Client: My target is the microcin J25-processing protein McjB C-terminal domain-containing protein from Hyphomicrobiales: MRRLIWWHARLLPAIVGGRDLQAVLRYTDVRPDPAFAGMPAEAIAGWVMAATRKPWLMRKRRCLRQGLLGMRFMRLAGHDPELHFGIDRRSLAGPTVAAHCWVVLAGRPVLNDILEDMEPLHVWRPT

My starting design is a 65-residue minibinder: QSISPVLRELFQKILAVFSSGSGARAREFKAALRRFARIVSDPSRSEEEREEVVRETSRAILDLF

The two are predicted to dock like this:
Amino acid sequence: MRRLIWWHARLLPAIVGGRDLQAVLRYTDVRPDPAFAGMPAEAIAGWVMAATRKPWLMRKRRCLRQGLLGMRFMRLAGHDPELHFGIDRRSLAGPTVAAHCWVVLAGRPVLNDILEDMEPLHVWRPT
Amino acid sequence: QSISPVLRELFQKILAVFSSGSGARAREFKAALRRFARIVSDPSRSEEEREEVVRETSRAILDLF
Repeated sequence: MRRLIWWHARLLPAIVGGRDLQAVLRYTDVRPDPAFAGMPAEAIAGWVMAATRKPWLMRKRRCLRQGLLGMRFMRLAGHDPELHFGIDRRSLAGPTVAAHCWVVLAGRPVLNDILEDMEPLHVWRPT
Repeated sequence: QSISPVLRELFQKILAVFSSGSGARAREFKAALRRFARIVSDPSRSEEEREEVVRETSRAILDLF
């Protein structure tokens, strides 16, 4: 799994880049694979973060790419995570809007930090 | 068809959030959402125009993250 996450992190812009939101979210719509059963969600999150550490690799949509990878590979391992989207309400008065996404499993964030003053937008649960 | 439920929910919530915003990016994004709503609701628009504005707006949302 770790090497597959590494390759997907580098190929993700080609796999889902330039596509609409539906196509991007369909990347997470995978069935569990018995070959990856029992892989801990925290290990998968650690491998996603390690694979996406390079700033030049993740110039745009970094938190979304990390969320998409976490969602796909945690589902392959048999977990049922959710992808949460939010906007920092404090950023709306400034020159840039801070939007963010993070992965939740069993009511706990497992990938990416939650912003302090977040307006919730959506929770994506693949079928 | 047309607009996925996910895209519609994100548009409505982002538009509501941005209606209180005054920053240049908030105004720009709000203008894009208004254009989307106008084109999608106009029965005289072609299906190609609707599909294009759906793609444009999806990209604009993705670019927030």

How does it sit?

Consultant: Every structure and binding outcome here is predicted rather than measured. The binder's first helix lies against target Leu21, Leu121 and His122, with its Phe18 reaching target Ile87, Leu92 and Val97. The following loop and second helix meet the target between Leu92 and Val97. In the third helix, binder Leu62 touches target Leu21, Arg61 and Leu64, while the binder's terminal Phe65 nestles among target Cys63, Phe85, Ala99, His100 and Cys101.

Client: Would methionine in place of binder Val6 and tyrosine in place of binder Leu64 disrupt binding?

Consultant: Yes, predicted binding is severely disrupted. Val6, in the first helix, rests on target Leu25, His122 and Trp124, while Leu64, in the third, grazes target Val97 and Ala99. Larger side chains may crowd these spots, but there is no reliable pose to check.

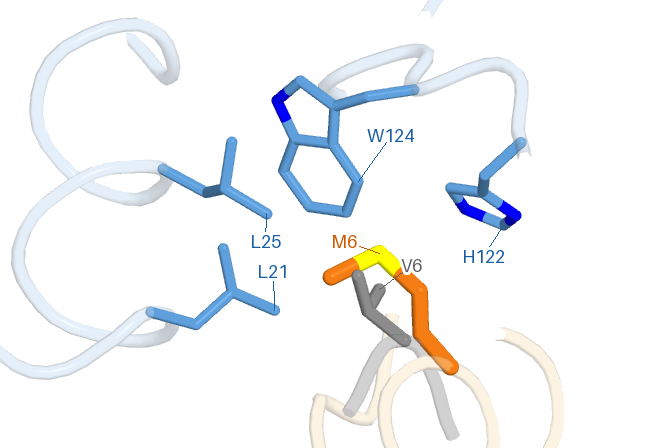
Methionine in place of binder Val6 near target Leu25, His122 and Trp124, with the old side chain gray, the new one orange and target residues blue. Dashes in these pictures mark polar contacts in a single prediction; the text goes by what most predictions agree on, which may be fewer bonds.

Client: Explain briefly how aspartate in place of Glu9 and glutamate in place of Val17 change binding.

Consultant: They erode predicted binding. In the parent's first helix, Glu9 hydrogen-bonds to target His122, and Val17 touches target Leu92 and Glu119. The variant cannot be placed with confidence. Aspartate may be too short, or glutamate repelled by Glu119.

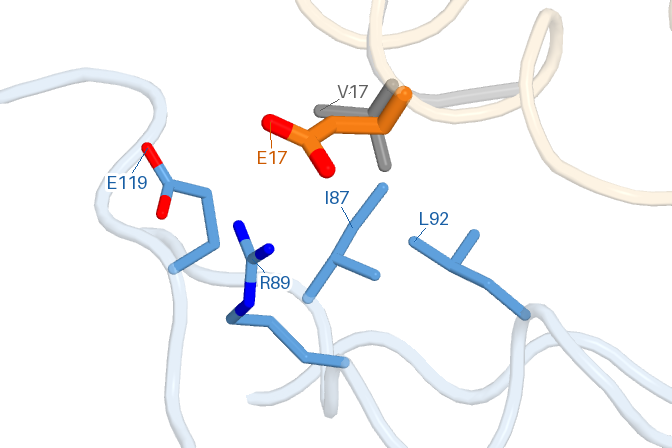
Glutamate in place of binder Val17, near target Ile87, Arg89, Leu92 and Glu119.

Client: With phenylalanine in place of Arg25 and aspartate in place of Leu62, is it a worse binder than the parent?

Consultant: Yes, it is predicted to bind far worse. Arg25, in the second helix, lies on target Thr96 and Val97, and Leu62 covers a largely hydrophobic patch. Burying a charge there is plausibly costly, though no dependable pose emerges and either edit could be responsible.

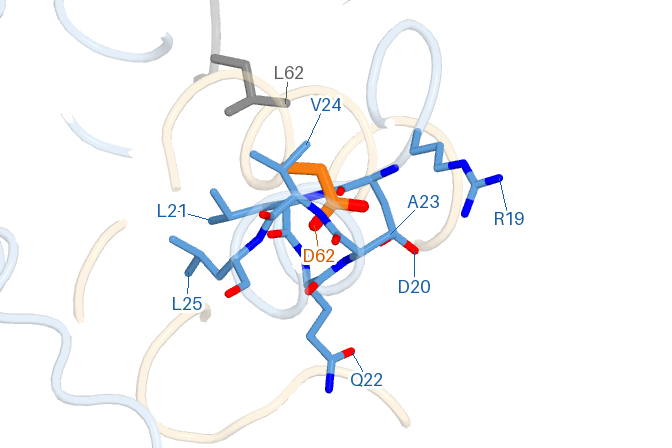
Aspartate in place of binder Leu62, overlaid on the parent's pose near target Asp20, Leu21 and Val24.

Client: How's binding affected by glutamine in place of both Leu7 and Arg25?

Consultant: Positively, in the prediction, so this becomes the parent. Gln7 keeps the first helix's contact with target Leu21. Gln25 still lies on target Thr96 and Val97 but adds hydrogen bonds to the backbones of Pro95 and Val97. Binder Ser22 also pairs backbones with target Leu92. These bonds may explain the gain, although neither edit is isolated.

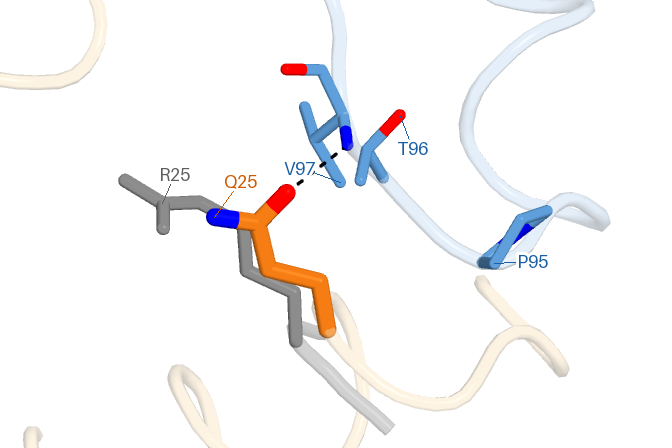
Glutamine in place of binder Arg25, beside target Pro95, Thr96 and Val97.

Client: Do arginine in place of Glu9 and tyrosine in place of Phe18 compromise recognition?

Consultant: Yes, predicted recognition is compromised, with no trustworthy pose. Arginine may forfeit Glu9's hydrogen bond to target His122, or tyrosine's hydroxyl may sit poorly among the target's nonpolar Ile87, Leu92 and Val97.

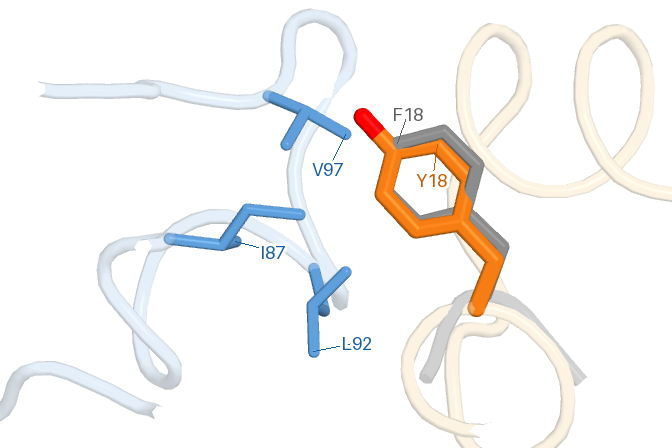
Tyrosine in place of binder Phe18, near target Ile87, Leu92 and Val97.

Client: Verdict on tryptophan in place of Gly21 and leucine in place of Ser58?

Consultant: Detrimental, as modelled. Loop residue Gly21 only brushes target Leu92, whereas tryptophan covers Leu92, Thr96 and Val97 and hydrogen-bonds to Gly94's backbone. Leu58, in the third helix, presses closer than serine to target Asp20 and Leu21. However, binder Ser4 loses target Gln22, and binder Val6 loses target His122, so the added bulk may unseat the first helix.

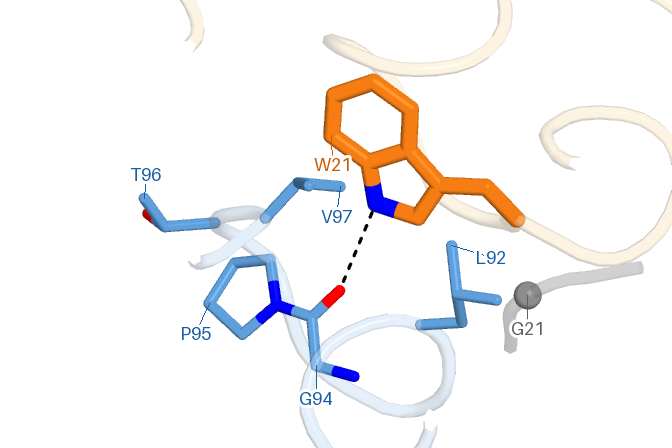
Tryptophan in place of binder Gly21, near target Leu92, Gly94, Thr96 and Val97.

Client: Would phenylalanine in place of Leu10 and asparagine in place of Arg59 disrupt binding?

Consultant: No, they enhance predicted binding, and both carry forward. Phe10, in the first helix, keeps target Leu21 and His122 and reaches aromatic Phe85. In the third helix, Arg59 hardly meets the like-charged target Arg61, whereas neutral asparagine hydrogen-bonds to it and to target Arg19's backbone. Either edit could supply the gain.

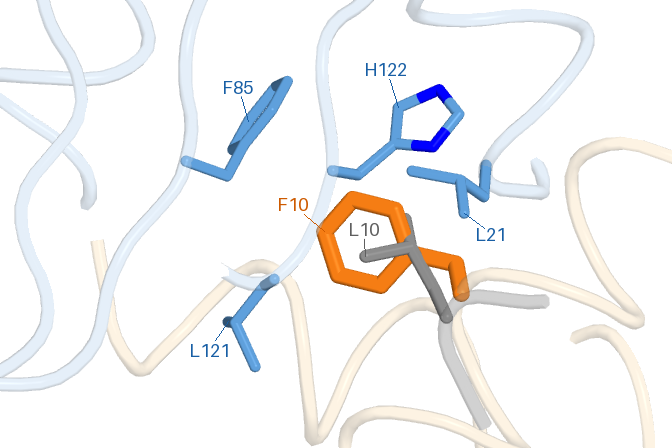
Phenylalanine in place of binder Leu10, among target Leu21, Phe85, Leu121 and His122.

Client: How do alanine in place of Ile14 and methionine in place of Leu62 change binding?

Consultant: They boost predicted binding greatly, making this the parent. Ala14, in the first helix, largely withdraws from target Leu121. Met62 keeps target Leu21, Val24 and Leu64 but leaves Arg61. Flexible methionine and smaller alanine might let the helices settle better, but the contacts don't explain so large a gain.

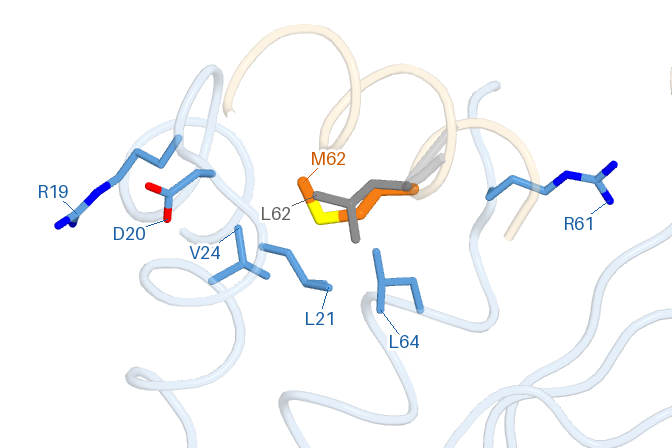
Methionine in place of binder Leu62, near target Leu21, Val24, Arg61 and Leu64.

Client: Is it worse than the parent with arginine in place of Lys13 and leucine in place of Ala60?

Consultant: No, it is expected to bind about the same, so the parent stays. Arg13, in the first helix, preserves lysine's salt bridge to target Glu119 and adds a hydrogen bond to Pro120's backbone, without evident benefit. Binder position 60, in the third helix, makes no lasting contact either way.

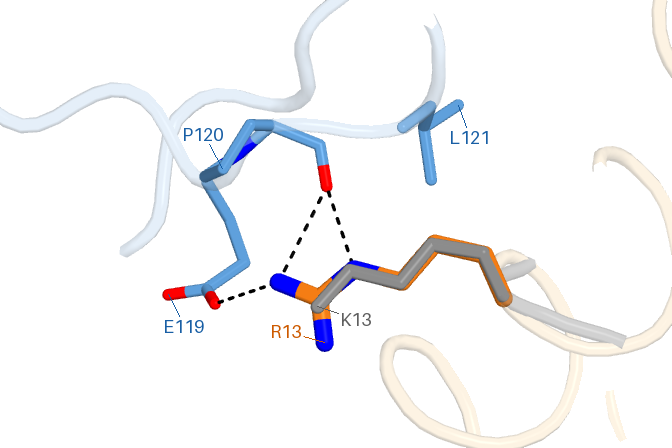
Arginine in place of binder Lys13, beside target Glu119, Pro120 and Leu121.

Client: How's binding affected by serine in place of Gln1 and alanine in place of Gly21?

Consultant: It isn't, really, according to the prediction, and neither edit is kept. The binder's first residue stays disengaged, while Ala21 rests more fully on target Leu92 than glycine does. A methyl group seems tolerated there.

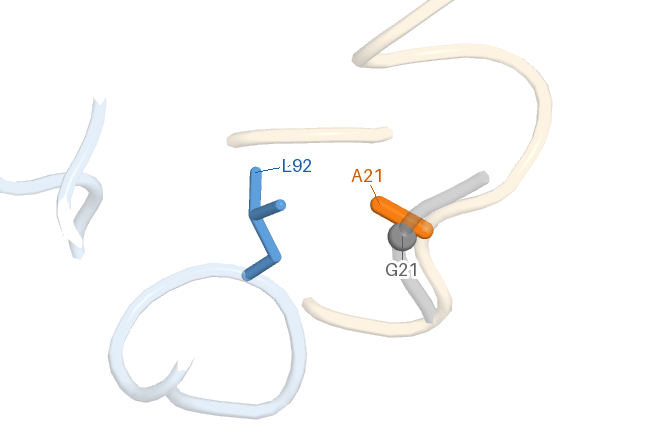
Alanine in place of binder Gly21, beside target Leu92.

Client: Do proline in place of Ala26 and tyrosine in place of Phe65 compromise recognition?

Consultant: Yes, computed recognition suffers badly. In the parent, Ala26 touches target Leu92, and Phe65 fills its pocket while pairing backbones with target Cys63. Proline might distort the second helix, or the hydroxyl might disturb the pocket, but the pose is too uncertain to tell.

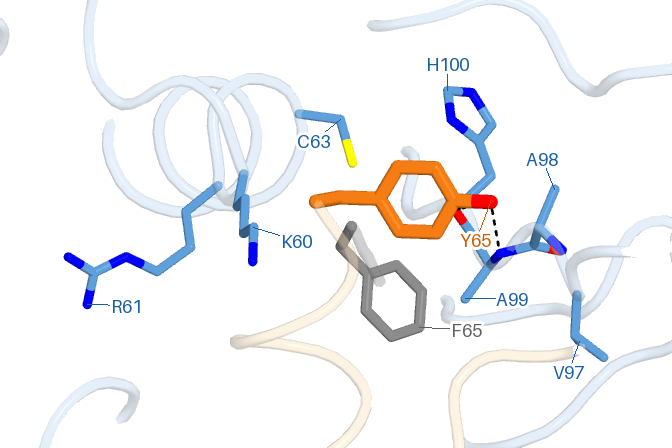
Tyrosine in place of binder Phe65, near target Arg61, Cys63, Ala99 and His100.

Client: Verdict on alanine in place of Gly21 with serine in place of Gly23?

Consultant: Strongly detrimental, by prediction. Gly23 pairs backbones with target Leu92, but serine touches Pro95 instead. Binder Ser22 and Gln25 also lose their backbone bonds to target Leu92 and Pro95. Since Ala21 is tolerated in the earlier variant, serine is the likely cause, perhaps because this loop needs a bend that glycine adopts easily.

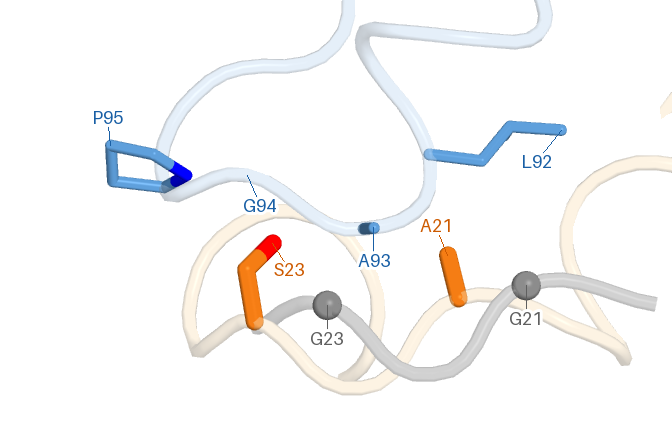
Serine in place of binder Gly23 and alanine in place of Gly21, near target Leu92 through Pro95.

Client: Would leucine in place of Phe11 and tyrosine in place of binder Leu64 disrupt binding?

Consultant: Yes, modelled binding is weakened. Phe11, in the first helix, reaches target Leu21, which the smaller leucine fails to hold. Tyr64 leans more firmly on target Val97, but binder Phe18 loses target Leu92. Both variants carrying Tyr64 fare worse, though each includes another edit.

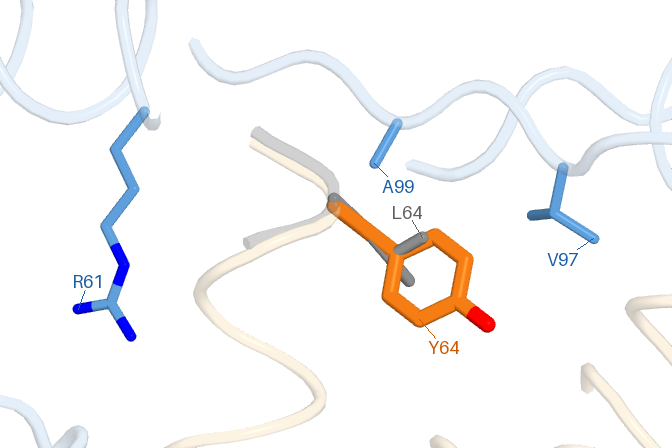
Tyrosine in place of binder Leu64, near target Arg61, Val97 and Ala99.

Client: Explain briefly what leucine in place of Phe10 and arginine in place of Lys13 do to binding.

Consultant: They leave predicted binding about as is, and the parent stands. Leu10 keeps target Leu21 and His122 but gives up Phe85 and Leu121, while Arg13 again bonds to target Glu119 and Pro120. The ring at binder position 10 therefore looks dispensable in this setting.

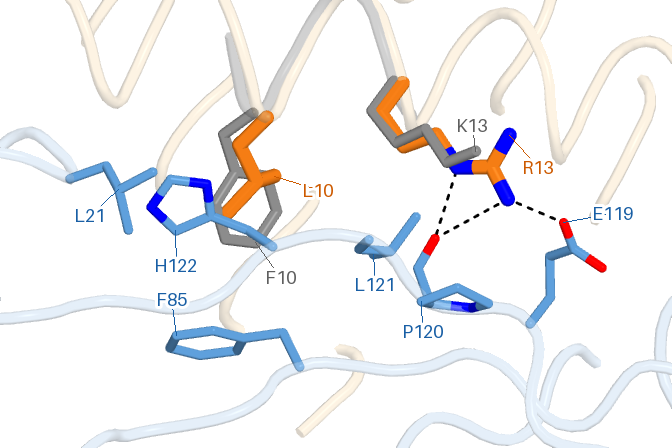
Leucine in place of binder Phe10 and arginine in place of Lys13, near target Leu21, Phe85 and Glu119 through His122.

Client: Is it a worse binder with glutamine in place of Phe11 and histidine in place of Val54?

Consultant: Yes, far worse in the prediction. Gln11 loses target Leu21, and binder Gln7 loses target Asp20 and Gln22. His54, in the third helix, only skims Asp20, as valine does. Both variants lacking Phe11 decline, which suggests its ring matters without proving it.

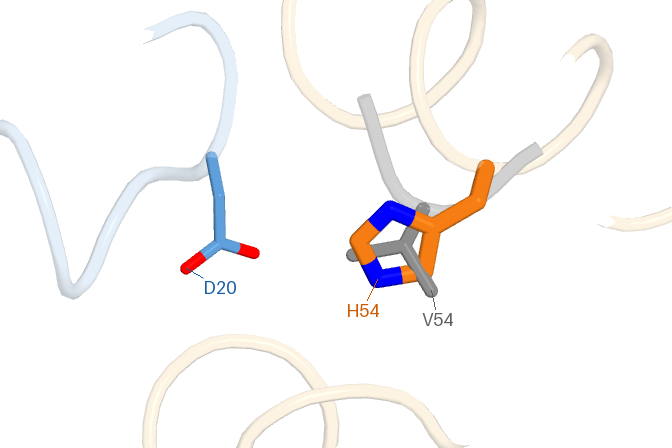
Histidine in place of binder Val54, near target Asp20.

Client: How's binding affected by glutamate in place of Ser22 and tyrosine in place of Phe65?

Consultant: Negatively, as computed. Glu22 retains the loop's backbone bond to target Leu92. Tyr65 stays in the pocket and adds a hydrogen bond to target Gly86's backbone, while binder Arg55 loses target Gly18. The contacts offer no clear explanation, though burying a hydroxyl may cost more than its bond repays.

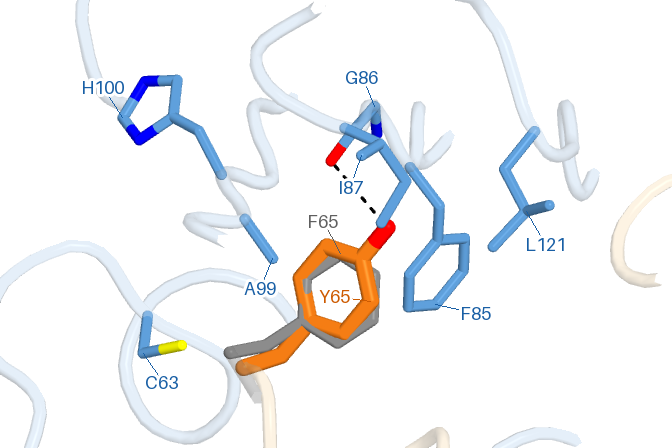
Tyrosine in place of binder Phe65, among target Cys63, Phe85, Gly86 and Ala99.

Client: Verdict on asparagine in place of Val54 and glutamate in place of Asp63?

Consultant: Neutral for predicted binding, so neither is kept. Both original third-helix residues make only glancing contact. Asn54 hydrogen-bonds to target Asp20, and Glu63 forms salt bridges with target Lys60 and Arg61. Binder Gln7 loses its own bond to Asp20, however, so gains and losses may cancel.

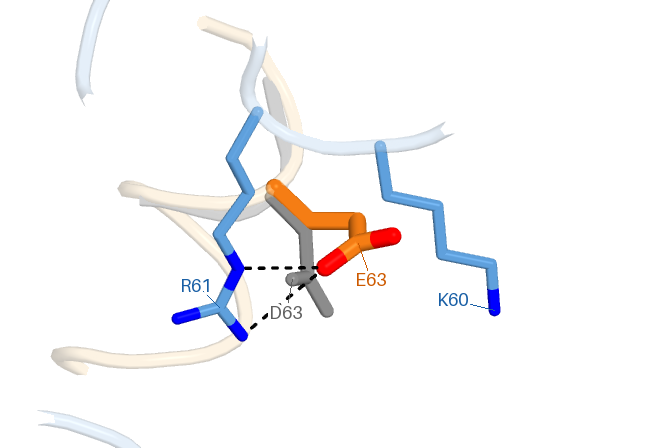
Glutamate in place of binder Asp63, beside target Lys60 and Arg61.

Client: Which design comes out best overall?

Consultant: The one carrying Gln7, Phe10, Ala14, Gln25, Asn59 and Met62, which has a confidently modelled interface and is predicted to bind far better than the start: QSISPVQREFFQKALAVFSSGSGAQAREFKAALRRFARIVSDPSRSEEEREEVVRETSNAIMDLF

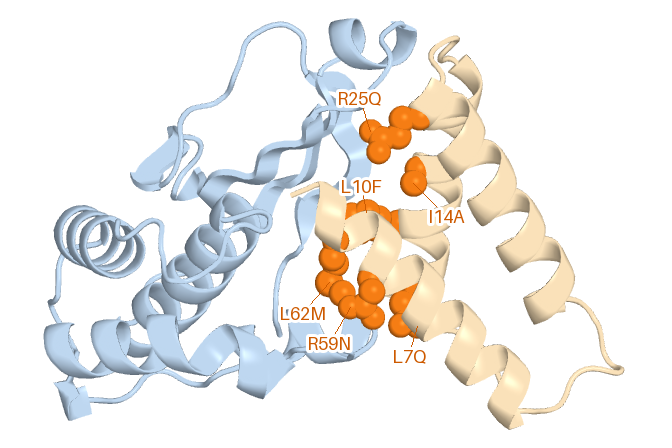
The whole final complex, with the target pale blue, the binder pale orange and side chains that differ from the start as orange spheres.

Client: What does this target want from a binder?

Consultant: The predictions favor hydrophobic anchors edged by backbone hydrogen bonds. Around target Leu21, that means binder Met62, Phe11 and either phenylalanine or leucine at position 10, with small Ala14 nearby. Binder Val17 and Phe18 cover target Ile87 and Leu92, and binder Phe65 fills the pocket by target Phe85.

For polar contacts, they favor binder Gly23 and Gln25 along the target backbone from Leu92 to Val97, binder Asn59 by target Arg19, and lysine or arginine at position 13 facing target Glu119.

Because the edits come in pairs, individual blame remains an inference. Still, the predictions argue against replacing binder Gly23 or Phe11, putting acids at positions 17 or 62, tyrosine at 18, 64 or 65, or proline at 26. Extra contacts alone do not reliably improve predicted binding.